# Designing a minibinder for bleomycin resistance protein

Target, bleomycin resistance protein from Bacteroidota: MPDLQHHFSHAASVMPVADMERSLHFYRDQLGFELSFTWQEPVSYAIVRGGENVQIHLSLRDQPATGDDRKNSRVMIYVFVHDIDGLYQTYQERKVKIKTPIGDRDYKMRDFDVEDPDGHLICFGAG

Starting binder: GLAKPGEKVIPLTFKSKDGKVRINQYVPVKSEEMLEKIREDPEIAKVGAEMVKLAEQGAKASDPRVMALNEKLAKLVEELKKKLN

Structure prediction before any mutation:
């Protein structure tokens, strides 16, 4: 069987968003991701990074999301972090809206999640 | 990627002649001088120009050709930063 592992490099989540400035404020200023790339003015696509291994792409929708589009376009990402309790405390101090409070799960992770302005879910966890 | 102590995150900007296209790569650098050396690099300039050309032709940022060029650009910037340090 040919070994294909050398072809794989990294992956990213692509999040459709209705309002780029609102989303950039959420990911950068509230969650602490770093902006690495923008396309056009006004910005229609952006890439934010969390450390070396996490990328989130923000793609401006051509049309505002409706209820059906929101359900059909919801993205979920699980982000593994080093200091889950420290991150949670920081997000509480910044008044980030927590969707699921931090807790120990039966799948052997300690995690919490947040909901972005477009209804996308970001879970942060440590094992 | 991540900014190290003493680095600033500054946009490396590529524009079309008519100004309608603007693309930014946000680069952690120690100084404006380092950013200028990166901006002047021929391979980096070539990749930026290719992205601008695709944008002028109507490509979306999600176009695989744009994503590939952005990946190449990020690698070239990191390689040049290592040489300049």

All structures and changes in binding here are predicted, not measured.

## Variant 1

Tighter or looser binding after the binder mutations A3Y and K60Q?

Prediction: Neither, really. Both loop positions only graze the target, 3 at E34 and 60 at W39, and Q60 gives up a faint contact with target D62. The starting design remains the incumbent, the best so far.

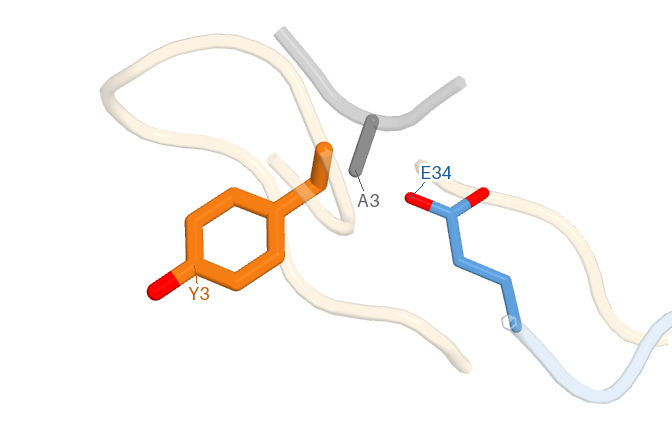
A3Y beside target E34, with the old side chain gray, the new one orange and target residues blue. The close-ups each come from a single predicted structure, whose polar contacts are dashed; the text follows the consensus of the predictions, so the two can differ.

## Variant 2

Do I23K and A61L weaken or strengthen the binder's grip?

Prediction: They weaken it, and no reliable complex emerges. Binder I23 lies against target F37 and W39, and A61 against W39 and Y45. A charge may suit this aromatic patch poorly, but either mutation could be responsible.

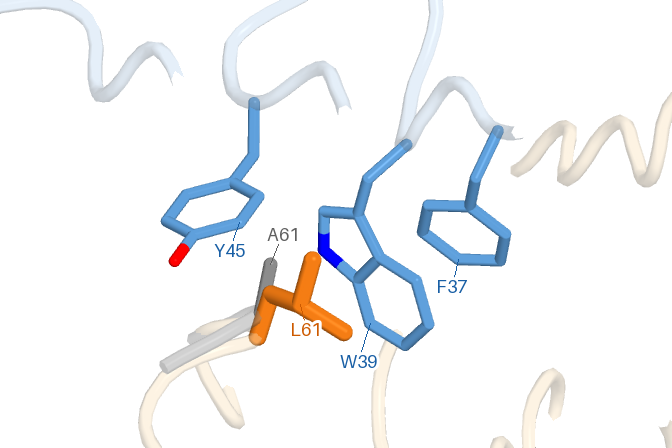
A61L with target F37, W39 and Y45.

## Variant 3

True or false: L2K strengthens binding.

Prediction: False; binding is essentially unchanged. Binder L2 rests against target E34 and G51. Lysine keeps only the E34 contact and forms no salt bridge, despite the opposite charges.

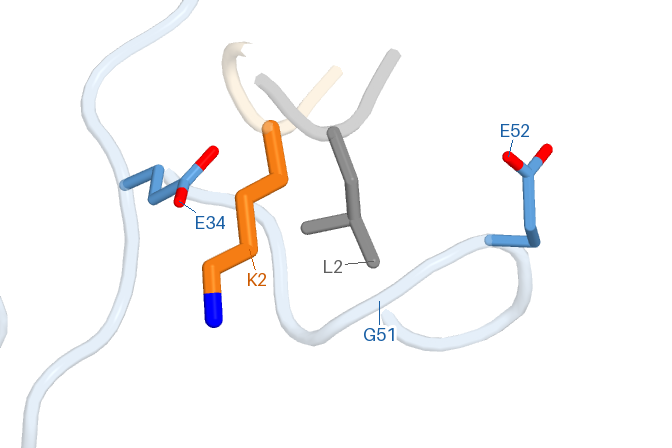
L2K with target E34, G51 and E52.

## Variant 4

Where does Y26D stand relative to the incumbent?

Prediction: Far behind, with no dependable placement of the binder. Y26, on the binder's second strand, covers target L35, S36 and T38 and pairs with the backbone of S36. Aspartate probably offers too little surface, and its charge is costly to bury.

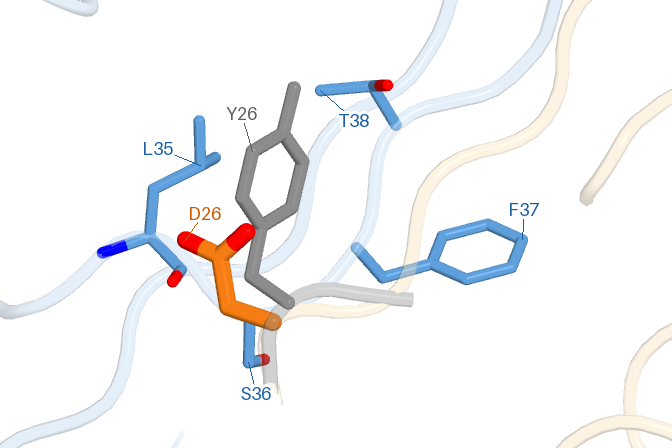
Y26D with target L35, S36, F37 and T38.

## Variant 5

Tighter or looser binding after L2I and V9A?

Prediction: About the same. Binder I2 retains leucine's contacts, and A9, in the first strand, now brushes target E34. Backbone hydrogen bonds appear from I2 to target E52 and from binder A3 to E34, without evident benefit.

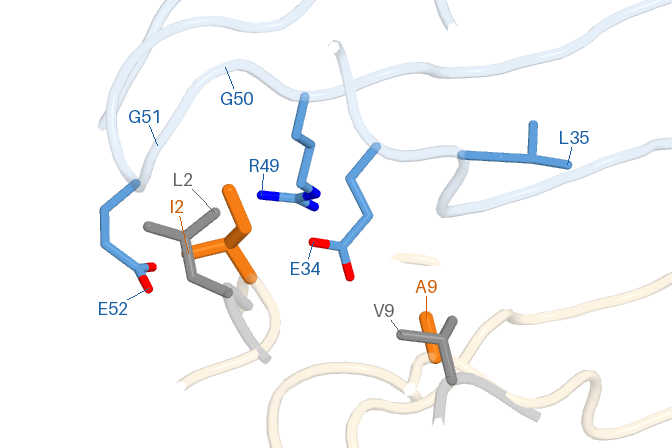
L2I and V9A with target E34, L35, R49, G50, G51 and E52.

## Variant 6

Do L2H and N24R weaken or strengthen the grip?

Prediction: They strengthen it, and this variant becomes the incumbent. On the second strand, R24 keeps the backbone pairing with target T38 but trades asparagine's additional hydrogen bond there for a salt bridge to target E41. Binder R22 also bridges to E41 and gains a hydrogen bond to Q40. H2 keeps G51 but leaves E34, which now bonds to the backbone of binder A3. Charge pairing plausibly helps, though neither mutation is tested alone.

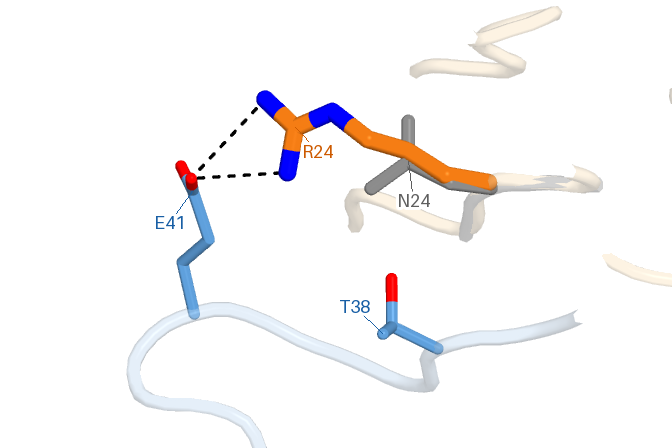
N24R with target T38 and E41.

## Variant 7

True or false: A3Q with A61F strengthens binding.

Prediction: False; binding hardly changes. Binder F61 reaches target F37 as well as W39 and Y45, and binder M51 joins this patch. However, hydrogen bonds disappear from binder positions 3, 22 and 26 to target E34, Q40 and T38, respectively. Gains and losses may cancel.

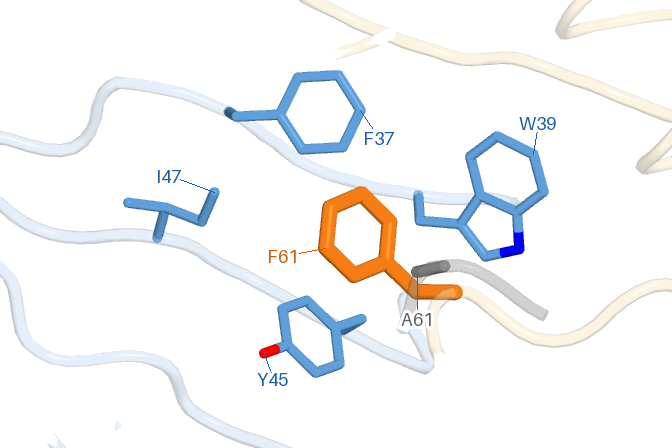
A61F with target F37, W39, Y45 and I47.

## Variant 8

Where does the variant with Y26N and K60M stand?

Prediction: Far behind the incumbent, and its docking is uncertain. Binder Y26 spans target L35 through T38 and hydrogen-bonds to T38, whereas K60 only skims W39. Losing the ring is the likelier cause, given the result for Y26D.

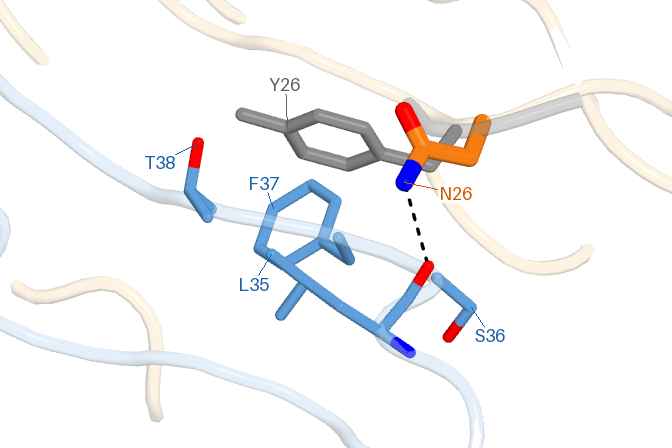
Y26N with target L35, S36, F37 and T38.

## Variant 9

Tighter or looser binding after Y26I?

Prediction: Much looser, with no trustworthy bound arrangement. Isoleucine is hydrophobic and favors strands, but that is apparently not enough to replace tyrosine's broad, flat contact with target L35 through T38.

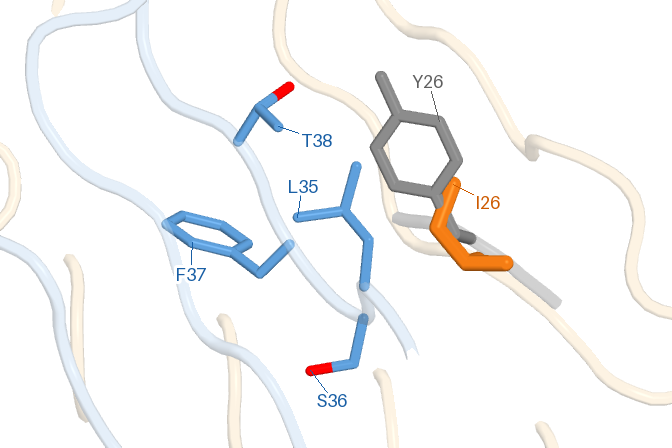
Y26I with target L35, S36, F37 and T38.

## Variant 10

Do R22A and E71A weaken or strengthen the grip?

Prediction: They weaken it. Binder A22 still pairs with the backbone of target Q40, but loses arginine's extra hydrogen bond there and its salt bridge to E41. Helix position 71 gives up only a glancing contact with target H10, so R22A seems the likelier cause. Hydrogen bonds from binder A3 and Y26 also disappear.

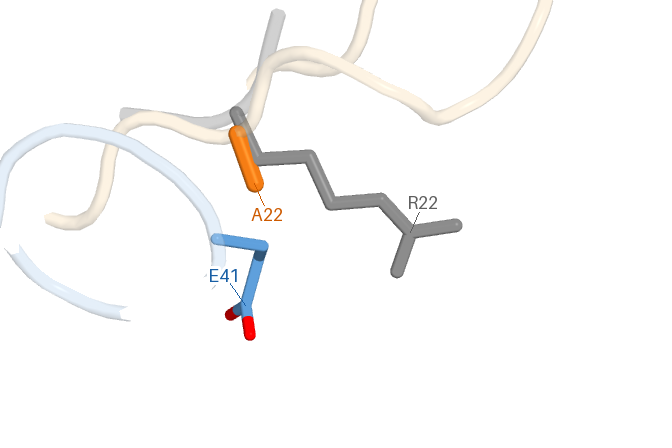
R22A with target E41.

## Variant 11

True or false: R22Y with Y26L strengthens binding.

Prediction: False; binding gets much weaker, and the complex cannot be modelled reliably. The variant removes both the charge facing target E41 and the ring covering target L35 through T38. Their separate costs are unknown.

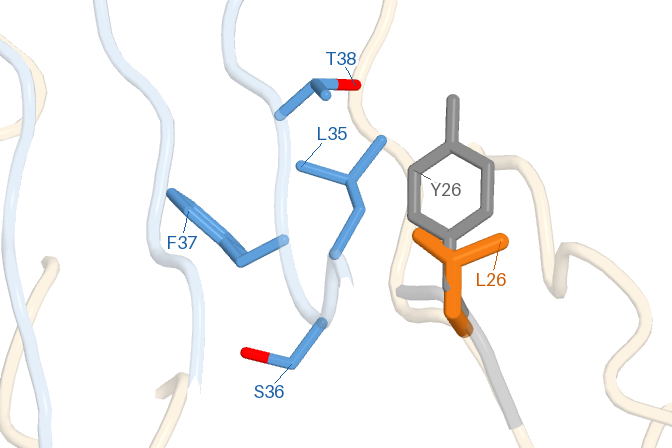
Y26L with target L35, S36, F37 and T38.

## Variant 12

Where does A61I stand relative to the incumbent?

Prediction: Far behind, without a convincing docked structure. Binder A61 nestles against target W39 and Y45. Size alone is an unlikely explanation, since phenylalanine is tolerated alongside A3Q. Isoleucine's branching next to the backbone may fit this loop badly.

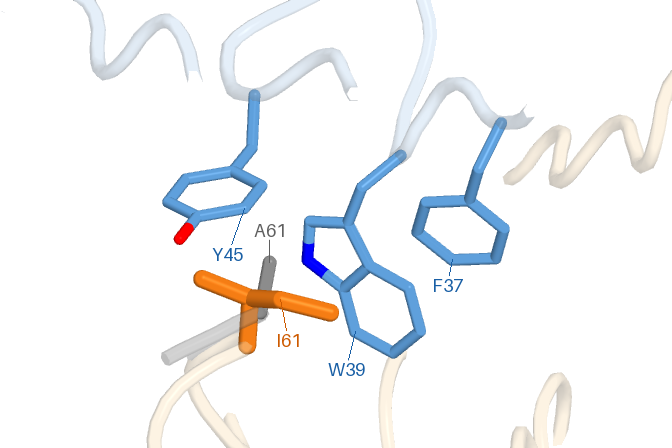
A61I with target F37, W39 and Y45.

## Variant 13

Tighter or looser binding after I23M?

Prediction: Tighter, making this the incumbent. Methionine touches the same target rings as isoleucine, F37 and W39, and its flexible, unbranched chain may fit them better. Binder M51 gains contact with F37, and V21 with target E41. Binder R22 loses its bridge to E41, so that pairing appears dispensable.

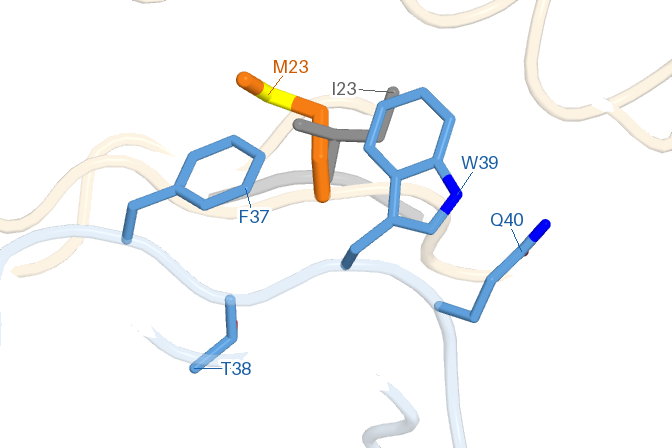
I23M with target F37, T38, W39 and Q40.

## Variant 14

Do A3K and V77I weaken or strengthen the grip?

Prediction: They strengthen it, and both are carried forward. Binder position 3, by now only grazing target E34, regains a backbone hydrogen bond to it. Position 77, in the third helix, has no lasting target contact before or after, and binder M67 leaves target F37. These contacts do not clearly explain the gain or assign it to either mutation.

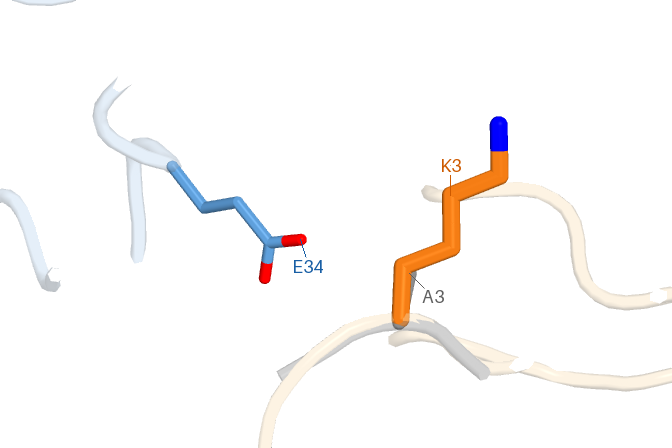
A3K with target E34.

## Variant 15

True or false: G1K with R22I strengthens binding.

Prediction: False; binding gets weaker. Binder K1 presses closer to target E52 but sits near the like charge of target R49. I22 keeps the backbone pairing with target Q40 and touches W39, yet lacks arginine's additional bond to Q40. Binder A55 and A59 also lose backbone hydrogen bonds. Either mutation could contribute.

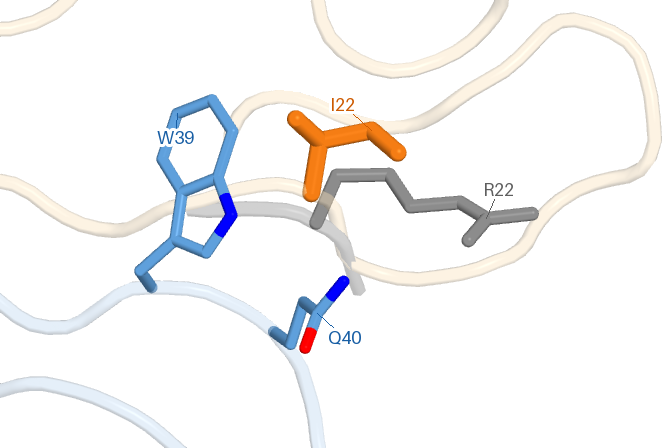
R22I with target W39 and Q40.

## Variant 16

Where does the variant with H2Y and Y26M stand?

Prediction: Behind the incumbent. Binder Y2 keeps target G51 but loses E52. M26 retains target L35 and S36, including the backbone pairing, but no longer reaches F37 or T38. Methionine seems to be only a partial substitute for the ring, though H2Y may share the cost.

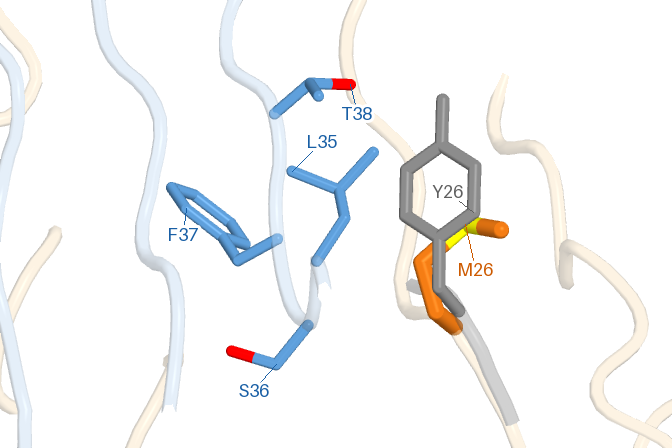
Y26M with target L35, S36, F37 and T38.

## Variant 17

Tighter or looser binding after R22D and R24Q?

Prediction: Looser. Both binder positions keep their backbone pairing, but 22 loses its extra hydrogen bond to target Q40 and 24 its salt bridge to E41. Replacing two positive charges with an acid and a neutral amide probably suits the acidic E41 poorly.

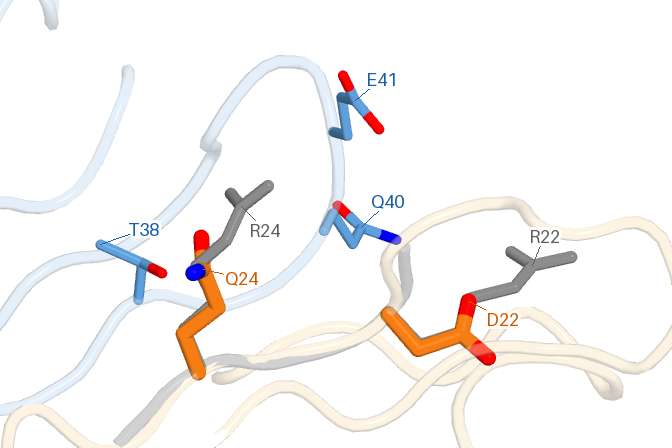
R22D and R24Q with target T38, Q40 and E41.

## What this target wants

The best design is variant 14, which carries L2H, A3K, I23M, N24R and V77I. It is predicted to bind far better than the start, with a confidently modelled interface.

Final binder: GHKKPGEKVIPLTFKSKDGKVRMRQYVPVKSEEMLEKIREDPEIAKVGAEMVKLAEQGAKASDPRVMALNEKLAKLIEELKKKLN

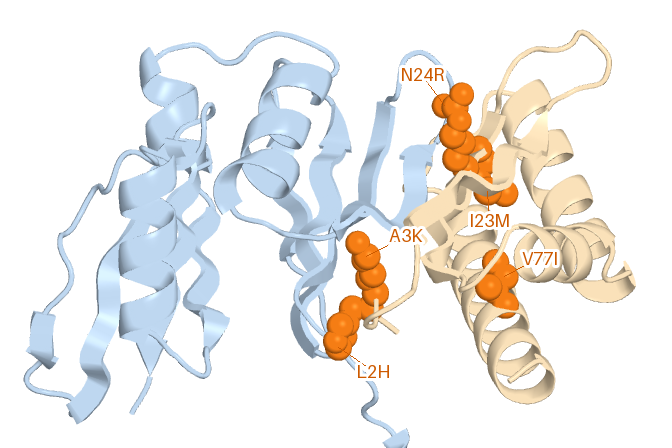
The final complex, with the target pale blue, the binder pale orange and side chains that differ from the start as orange spheres.

The predictions favor a binder strand whose positions 22, 24 and 26 pair with the backbone of target Q40, T38 and S36. Tyrosine is preferred at 26, where every variant with a replacement loses ground, though no other aromatic residue is tried. Arginine is favored at 22 and 24, the first bonding to target Q40 and the second bridging to E41, although both are judged only from paired mutations.

Target F37 and W39 favor nonpolar partners. Methionine outperforms isoleucine at binder 23, with M51, A55, A61, V66 and N70 surrounding the patch. Position 61 accepts alanine and apparently phenylalanine. Binder positions 2 and 3 tolerate more variety, with histidine and lysine in the best design.

The predictions argue against small polar or aliphatic residues at 26, isoleucine at 61, and removing the strand's arginines. Lysine at 23, leucine at 61 and lysine at 1 are also suspect, though none is tested alone.